# Substitutions in a nanobody modelled against a DUF2508 family protein

The surface covered by the nanobody was a helical face of a DUF2508 family protein from Lachnospiraceae. It combined exposed aliphatic side chains and a tyrosine with a row of acidic residues and several arginines.

Target sequence: MVIKDVKKRIEELENIYDNMIKIQEYCLRNEDAKEYIQKIEEAAHLNNTLRNLASGTARYIRAEILRLQDIINNAVVKIN

Starting nanobody: EVQLVESGGGLVQAGGSLRLSCVASGITYKFKKMAWYRQPPGNERDWVATIIGGATLYADSVKGRFTVSRDNAKNTLYLQMNSLEPEDTATYYCWDNYYDIWGQGTLVTVSS

Backbone model:
């Protein structure tokens, strides 16, 4: 696996991370701005579940990005 | 290197206000989910507020008194703290979700 392939994978994961952040923002705005949704118990539960899932996914994706970045950094240090 | 640097802490009397700043340096377009935490003397670090894009969430203990905001042009996260109480005394830390990094903290002391 070459460094350019690792960098491309990081870019792909960053796009997924960004989408997970957008989902969290949307869910949070529903909680604040769409009070009607919060009064429908099932809809409120589903909204909160989606926000939590997106948050966990973002954490997982970010952890993988950092791991891949460390691989690149160690390759540079090893050359020096 | 990506860094977060907090500032604006100090000594203030109860009922007063302070605005904390957290300046982010490095690659900054990824600062989309950030938070403030605080560590009271002798205690664990507690969550205070989170900003996700433009949406905000607050700990119950600070709702209505604290406001988090962000100035993307200045790469700065703010915490406006009003109606300060002695219980708000703590070192305040800025945190970024994407880089999973913390600032060094800024001390806020609220005297009675």
């Amino acid at each position: 696996m070459v460094i350019k392939d690792v960098k491309k994978r990081i870019e792909e994961l960053e796009n997924i991370y960004d989408n997970m952040i957008k989902i969290q923002e949307y869910c949070l705005r529903n909680e604040d701005a769409k009070e009607y949704i919060q009064k429908i118990e099932e809809a409120a539960h589903l909204n909160n579940t989606l926000r939590n899932l997106a948050s966990g996914t973002a954490r997982y994706i970010r952890a993988e990005i950092l791991r891949l970045q460390d691989i690149i950094n160690n390759a540079v240090v090893k050359i020096n | 290197e990506v860094q977060l640097v907090e500032s604006g802490g100090g000594l203030v009397q109860a009922g007063g206000s302070l605005r904390l700043s957290c300046v982010a340096s490095g690659i900054t377009y990824k600062f989309k989910k950030m938070a403030w935490y605080r560590q009271p003397p002798g205690n664990e670090r507690d969550w205070v507020a989170t900003i996700i894009g433009g949406a905000t969430l607050y700990a119950d203990s600070v709702k209505g008194r604290f406001t988090v905001s962000r100035d993307n042009a200045k790469n700065t996260l703010y915490l406006q703290m009003n109606s300060l109480e002695p219980e708000d005394t703590a070192t305040y830390y800025c945190w970024d979700n994407y880089y999973d990094i913390w600032g060094q903290g800024t001390l806020v002391t609220v005297s009675s």

Every structure and outcome here was computed, so gains and losses are predictions rather than measurements. Numbering runs sequentially along each chain, with no antibody scheme, and residues belong to the nanobody unless marked as the target's.

Initially, Lys30 and Lys32 of CDR1 met the acidic patch of target Glu14 and Asp18. CDR2 lay against target Gln24, Glu25, Leu28 and Arg29, while CDR3 reached target Glu14, Tyr17, Arg62 and Ile65. Each variant was made from, and compared with, the best design so far, called the parent.

Variant 1. With p.Ile52Tyr + p.Gly53Lys + p.Tyr98Trp, predicted affinity fell sharply. In the parent, Ile52 of CDR2 rested against target Gln24, Glu25 and Leu28, Gly53 grazed target Glu25, and Tyr98 of CDR3 hydrogen-bonded to target Glu14. All three replacements added bulk, which may have crowded the interface, but the variant could not be placed reliably on the target. The starting design remained the parent.

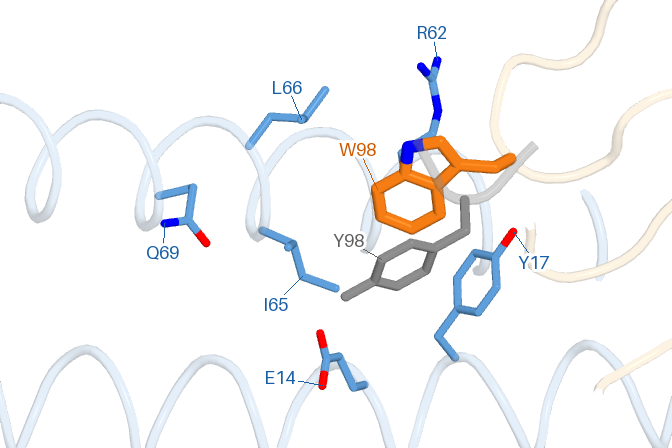
Substitution p.Tyr98Trp near target Glu14, Tyr17 and Ile65, with the old side chain gray, the new one orange and target residues blue. Each close-up shows one of several predicted models, with close polar atoms joined by dashes; the text goes by what most predictions agree on, which may be fewer bonds.

Variant 2. The CDR2 substitution p.Gly54Asp left predicted affinity about level. Asp54 kept the backbone hydrogen bond that glycine had made to target Glu25, while bringing a like charge close to that residue. Any repulsion apparently cost little, but the carboxylate found no partner, and the substitution was not kept.

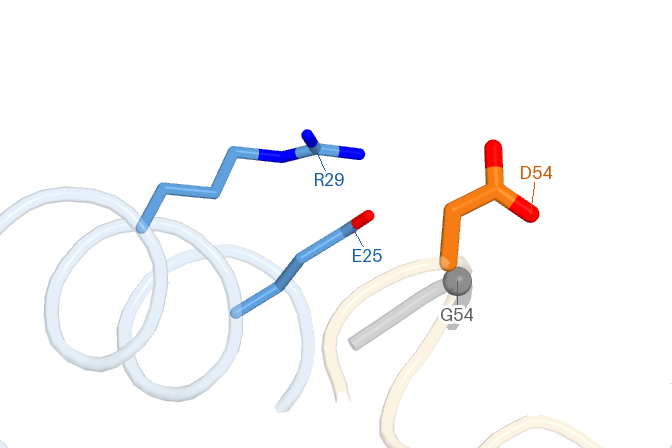
Substitution p.Gly54Asp beside target Glu25 and Arg29.

Variant 3. In CDR3, p.Asn97Asp gave a predicted gain. Like asparagine, aspartate made a hydrogen bond to target Tyr17 and a backbone hydrogen bond to target Arg62. Elsewhere, Lys30 lost its salt bridge to target Glu14. The contacts therefore did not explain the gain, although a negative charge near target Arg62, added with almost no change of shape, plausibly helped. This variant became the parent.

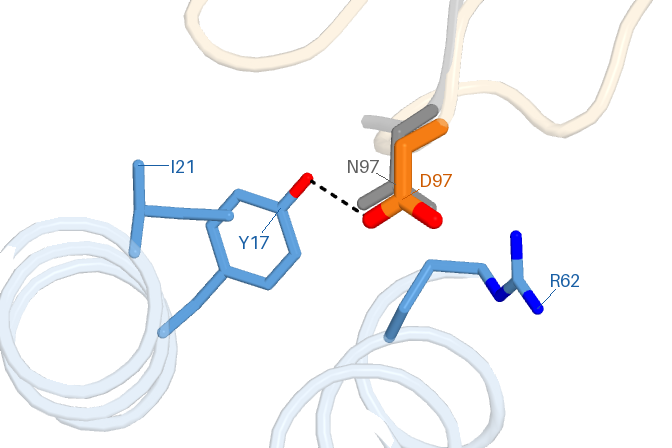
Substitution p.Asn97Asp among target Tyr17, Ile21 and Arg62.

Variant 4. The combination p.Lys33Phe + p.Ala55Gly + p.Tyr98Phe made no appreciable difference to predicted affinity. In CDR1, Phe33 still touched target Ile21 but lacked lysine's hydrogen bonds to target Gln24 and Ser55. Gly55 exchanged packing against target Leu28 and Arg29 for a backbone hydrogen bond to target Glu25. Phe98, having no hydroxyl, gave up target Glu14 and settled among target Tyr17, Arg62, Ile65 and Leu66. These changes may have offset one another, and the parent stood.

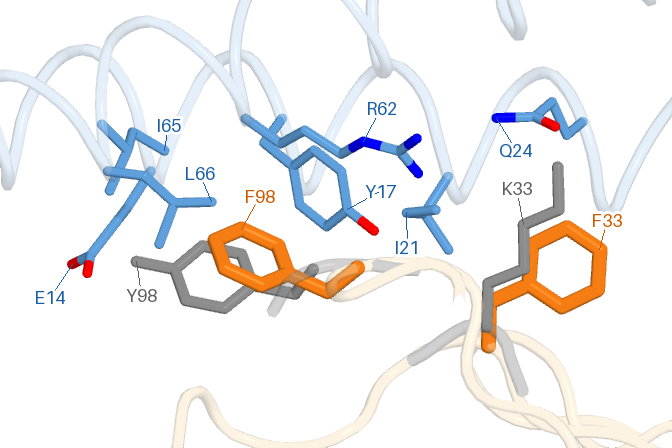
Substitutions p.Tyr98Phe + p.Lys33Phe with target Tyr17, Ile21, Gln24 and Ile65.

Variant 5. With p.Lys33Tyr + p.Gly53Asn + p.Tyr98Phe, predicted affinity rose. Tyr33 lay against target Ile21 and Gln24 and replaced lysine's hydrogen bonds with one to target Arg51. Asn53 packed against target Glu25, which glycine had only grazed, and hydrogen-bonded to it as Gly54 let go. Phe98 sat as in variant 4, suggesting that the difference arose at positions 33, 53 or 55, though no single substitution could be credited. All three substitutions were carried forward.

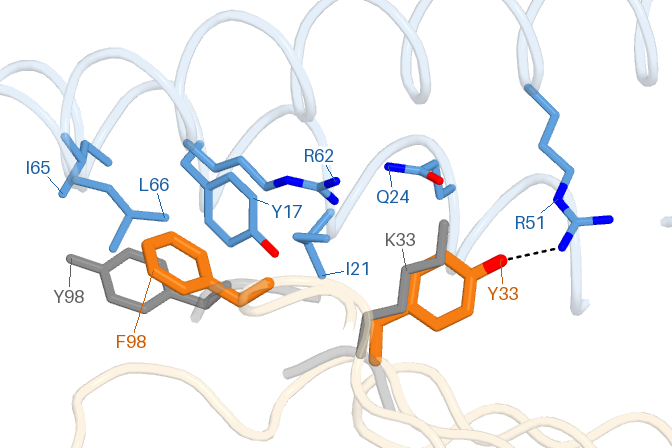
Substitutions p.Tyr98Phe + p.Lys33Tyr with target Tyr17, Ile21, Arg51 and Ile65.

Variant 6. Introducing p.Tyr29Trp + p.Ile52Pro + p.Asp97Ser caused a large predicted loss, and no dependable model of the complex emerged. In the parent, Tyr29 of CDR1 leaned on target Glu14, Ile52 covered target Gln24, Glu25 and Leu28, and Asp97 now formed a salt bridge with target Arg62. Proline may have distorted CDR2, and serine could not supply the charge, but neither effect was separable from that of the larger Trp29. The variant was discarded.

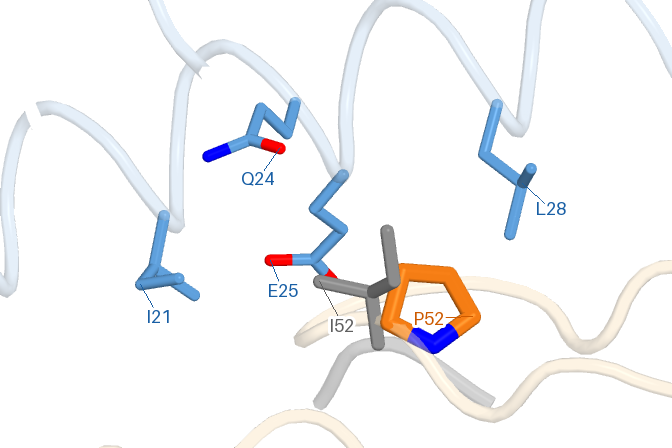
Substitution p.Ile52Pro, laid onto the parent's pose, near target Gln24, Glu25 and Leu28.

Variant 7. After p.Tyr29Leu + p.Gly54Asp + p.Phe98Tyr, predicted affinity was essentially unchanged. Leu29 lost steady contact with target Glu14, and Asp54 stayed at the fringe. Tyr98 retained target Tyr17 and Arg62 but no longer packed against target Ile65 and Leu66. Either aromatic ring thus seemed acceptable at position 98, at least in this combination. The parent was retained.

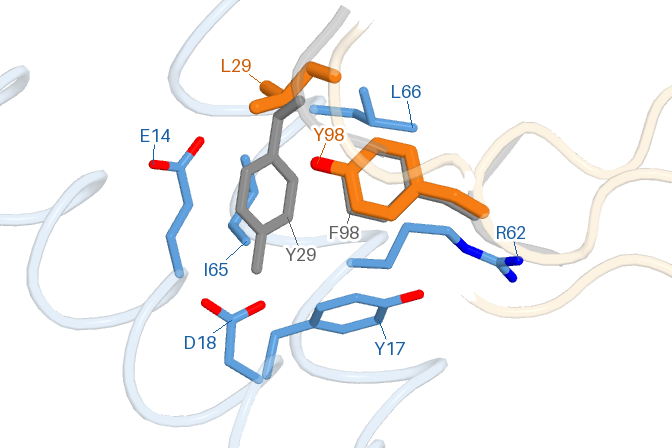
Substitutions p.Phe98Tyr + p.Tyr29Leu with target Glu14, Tyr17, Arg62 and Leu66.

Variant 8. The CDR2 substitution p.Leu57Ile produced a predicted loss. Leucine had reached target Leu28, Glu31 and Asp32, whereas isoleucine reached only the first. The salt bridge from framework Asp60 to target Lys34 also disappeared, as did the hydrogen bond from Asp97 to target Tyr17. Because the two side chains are isomers, shape was the likely cause, with isoleucine branching closer to the backbone. Leu57 stayed.

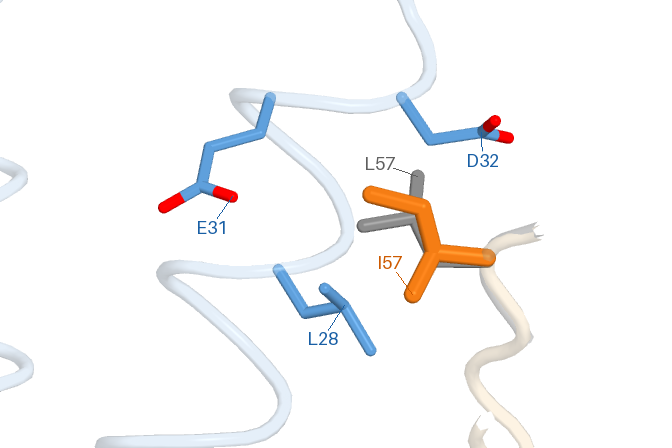
Substitution p.Leu57Ile facing target Leu28, Glu31 and Asp32.

Variant 9. With p.Asn53Tyr + p.Phe98Leu + p.Tyr99Phe, predicted affinity fell steeply. Tyr53 spread over target Ile21, Lys22 and Glu25 but lacked asparagine's hydrogen bond. Leu98 lost target Ile65 and Leu66, while Phe99 kept target Leu66 and added target Arg62. Tyr98 had shed the same contacts in variant 7 without penalty, so the missing ring at 98 or hydrogen bond at 53 seemed a likelier cause. None of these was kept.

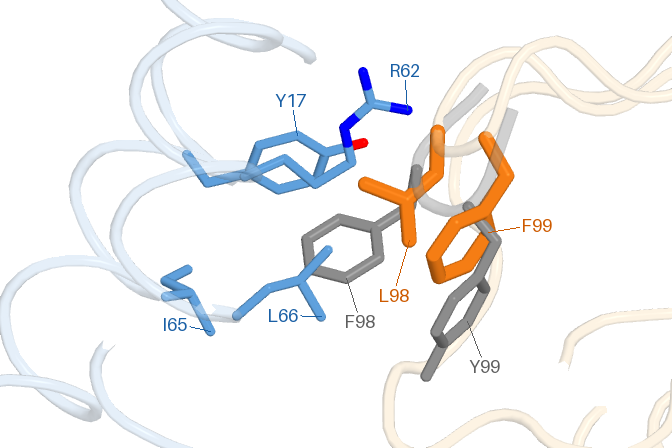
Substitutions p.Phe98Leu + p.Tyr99Phe among target Tyr17, Arg62, Ile65 and Leu66.

Variant 10. Combining p.Tyr29Leu + p.Tyr33Leu + p.Gly54Lys led to a predicted loss. Leu33 still met target Ile21 but lost tyrosine's contact with target Gln24 and its hydrogen bond to target Arg51. Leu29 again made no lasting contact, and Lys54 only brushed the surface. Since Leu29 had been tolerated in variant 7, the shorter, nonpolar Leu33 was a plausible cause, although Lys54 could not be excluded. The parent was unchanged.

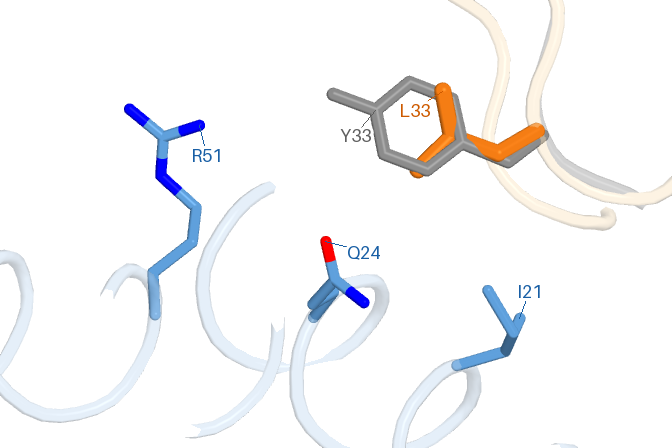
Substitution p.Tyr33Leu near target Ile21, Gln24 and Arg51.

Variant 11. The set p.Tyr29His + p.Ile52Phe + p.Ala55Tyr brought a large predicted loss. His29 scarcely reached target Glu14, but Phe52 added target Ile21 to isoleucine's contacts, and Tyr55 gained a hydrogen bond to target Asp32. Meanwhile, Leu57 lost target Glu31 and Asp32, and Asp60 lost target Lys34. The two new CDR2 rings may have made their contacts at the expense of their neighbours' fit. The variant was set aside.

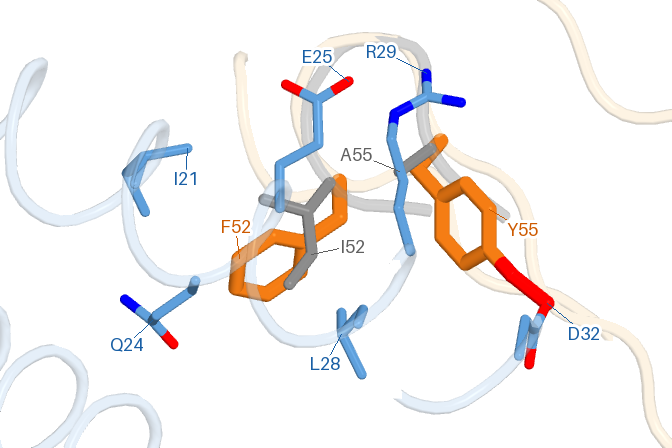
Substitutions p.Ile52Phe + p.Ala55Tyr along target Ile21, Glu25, Leu28 and Asp32.

Variant 12. In CDR1, p.Lys30Arg left predicted affinity much as it was. Arginine preserved the salt bridge to target Glu14, which lysine had regained in variant 5, and added packing against the same residue. Either cation apparently served, and the parent kept Lys30.

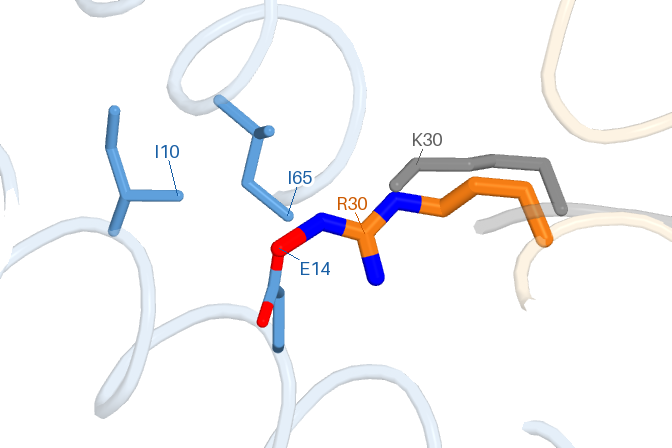
Substitution p.Lys30Arg beside target Ile10, Glu14 and Ile65.

Variant 13. At the same position, p.Lys30Tyr gave neither a clear predicted gain nor a loss. Tyrosine replaced the salt bridge with hydrogen bonds to target Glu14 and Gln69 and packing against target Glu14 and Ile65, while Asp97 lost its bond to target Tyr17. The new contacts seemed to balance the old, and the substitution was not adopted.

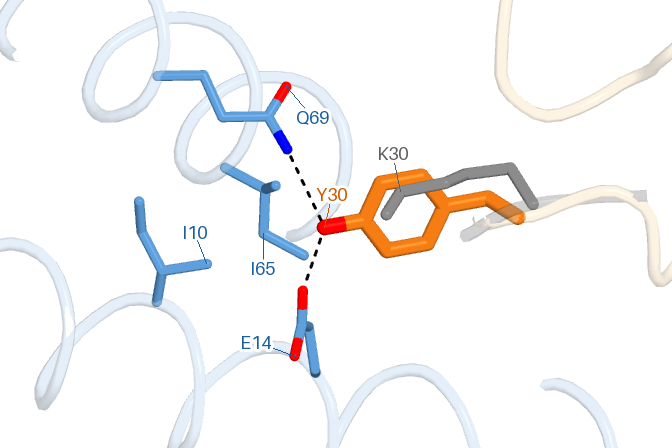
Substitution p.Lys30Tyr near target Glu14, Ile65 and Gln69.

Variant 14. With p.Tyr29His + p.Lys30Arg + p.Ala55Ser, predicted affinity rose. His29 hydrogen-bonded to target Glu14, where tyrosine had only packed, and Arg30 maintained the salt bridge. Ser55 left target Leu28 but hydrogen-bonded to target Glu25 through both backbone and side chain. Framework Lys63 also gained a salt bridge to target Asp32. Arg30 alone had been neutral, so the compact donors at 29 and 55 probably contributed, though neither was tested alone. This variant became the parent.

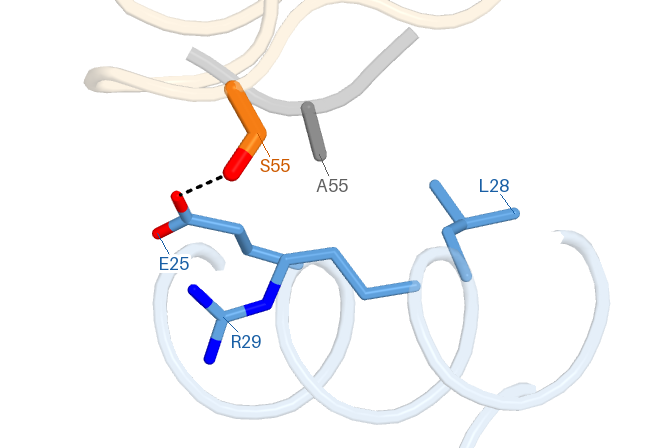
Substitution p.Ala55Ser beside target Glu25, Leu28 and Arg29.

Variant 15. Introducing p.Lys32Leu + p.Ile52Tyr + p.Phe98Lys resulted in a large predicted loss, with no trustworthy placement on the target. The substitutions removed the charge that paired with target Asp18, enlarged a side chain already resting on target Ile21, Gln24, Glu25 and Leu28, and put a cation where a ring had lain beside target Arg62. Any of these could have been responsible, and the parent stood.

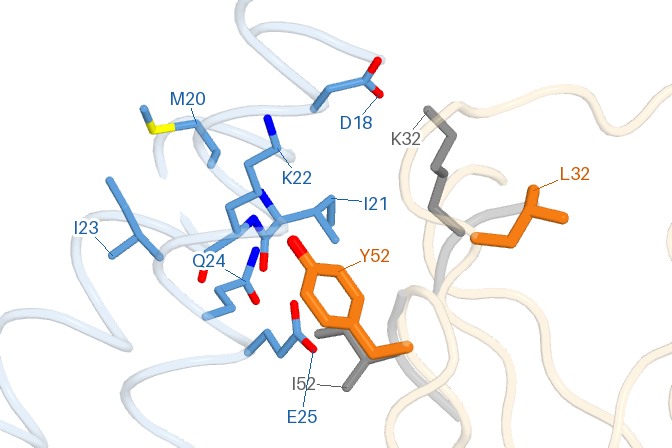
Substitutions p.Ile52Tyr + p.Lys32Leu, laid onto the parent's pose, near target Asp18, Ile21, Gln24 and Glu25.

Variant 16. After p.His29Phe + p.Ser55Tyr + p.Phe98Leu, predicted affinity fell markedly. Phe29 lost histidine's hold on target Glu14, Tyr55 traded the bonds to target Glu25 for one to target Asp32, and Leu98 retained only target Tyr17. The nanobody shifted, so that Arg30 replaced Lys32 as the partner of target Asp18. Disturbing all three loops together probably unseated it, and the variant was dropped.

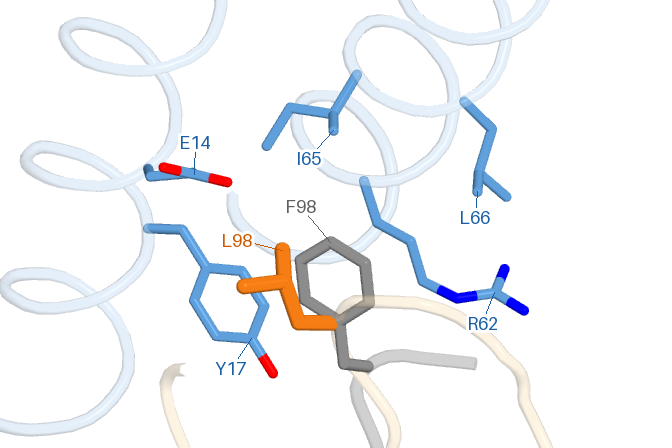
Substitution p.Phe98Leu among target Tyr17, Arg62, Ile65 and Leu66.

Variant 17. The combination p.Arg30Lys + p.Leu57Phe + p.Asp100Glu gave a predicted loss. Phe57 added target Arg29 to leucine's contacts, and Glu100 of CDR3 formed salt bridges with target Arg59 and Arg62, where aspartate had hardly touched. However, Lys30 lost target Glu14, His29 lost its hydrogen bond there, and Asp97 lost its bonds to target Arg62. The longer Glu100 may have competed for that arginine, although its effect was not isolated. The parent was retained.

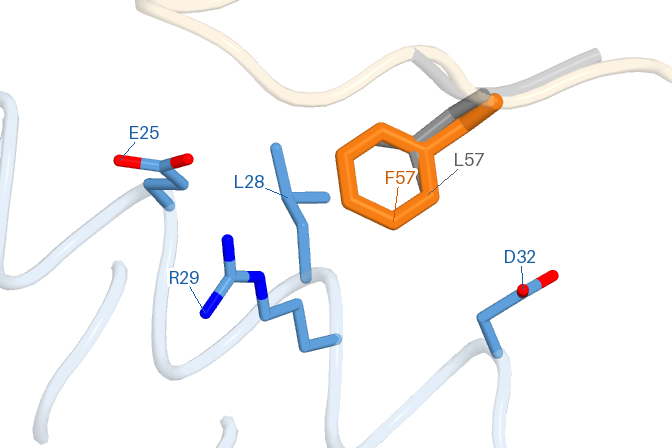
Substitution p.Leu57Phe facing target Leu28, Arg29 and Asp32.

The best design overall was variant 14, a large predicted gain over the start, with a confidently modelled interface. It carried p.Tyr29His + p.Lys30Arg + p.Lys33Tyr + p.Gly53Asn + p.Ala55Ser + p.Asn97Asp + p.Tyr98Phe.

Final nanobody: EVQLVESGGGLVQAGGSLRLSCVASGITHRFKYMAWYRQPPGNERDWVATIINGSTLYADSVKGRFTVSRDNAKNTLYLQMNSLEPEDTATYYCWDDFYDIWGQGTLVTVSS

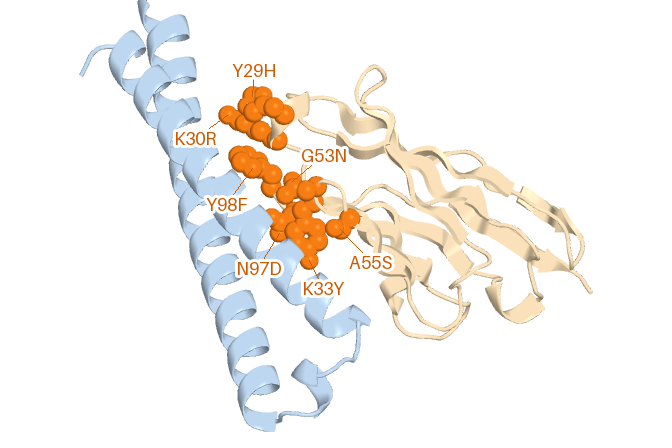
The final complex, with the target pale blue, the nanobody pale orange and side chains that differ from the start as orange spheres.

The predictions favored a binder that met the target's acidic row with hydrogen-bond donors and cations: His29 and Arg30 at target Glu14, Lys32 at target Asp18, and Asn53 and Ser55 at target Glu25. Position 30 was permissive, also accepting lysine or tyrosine. Packing came from Tyr33 on target Ile21, aliphatic Ile52 and Leu57 around target Leu28, and an aromatic ring at 98 against target Tyr17 and Arg62. The clearest preferences, each isolated by a single substitution, were aspartate over asparagine at 97 and leucine over isoleucine at 57.

The predictions disfavored β-branching at 57 and, on the less direct evidence of combined substitutions, aromatic residues or proline at 52, tyrosine at 55, and leucine or lysine at 98. Added bulk or new salt bridges that came with the loss of established contacts tended to bring no predicted gain.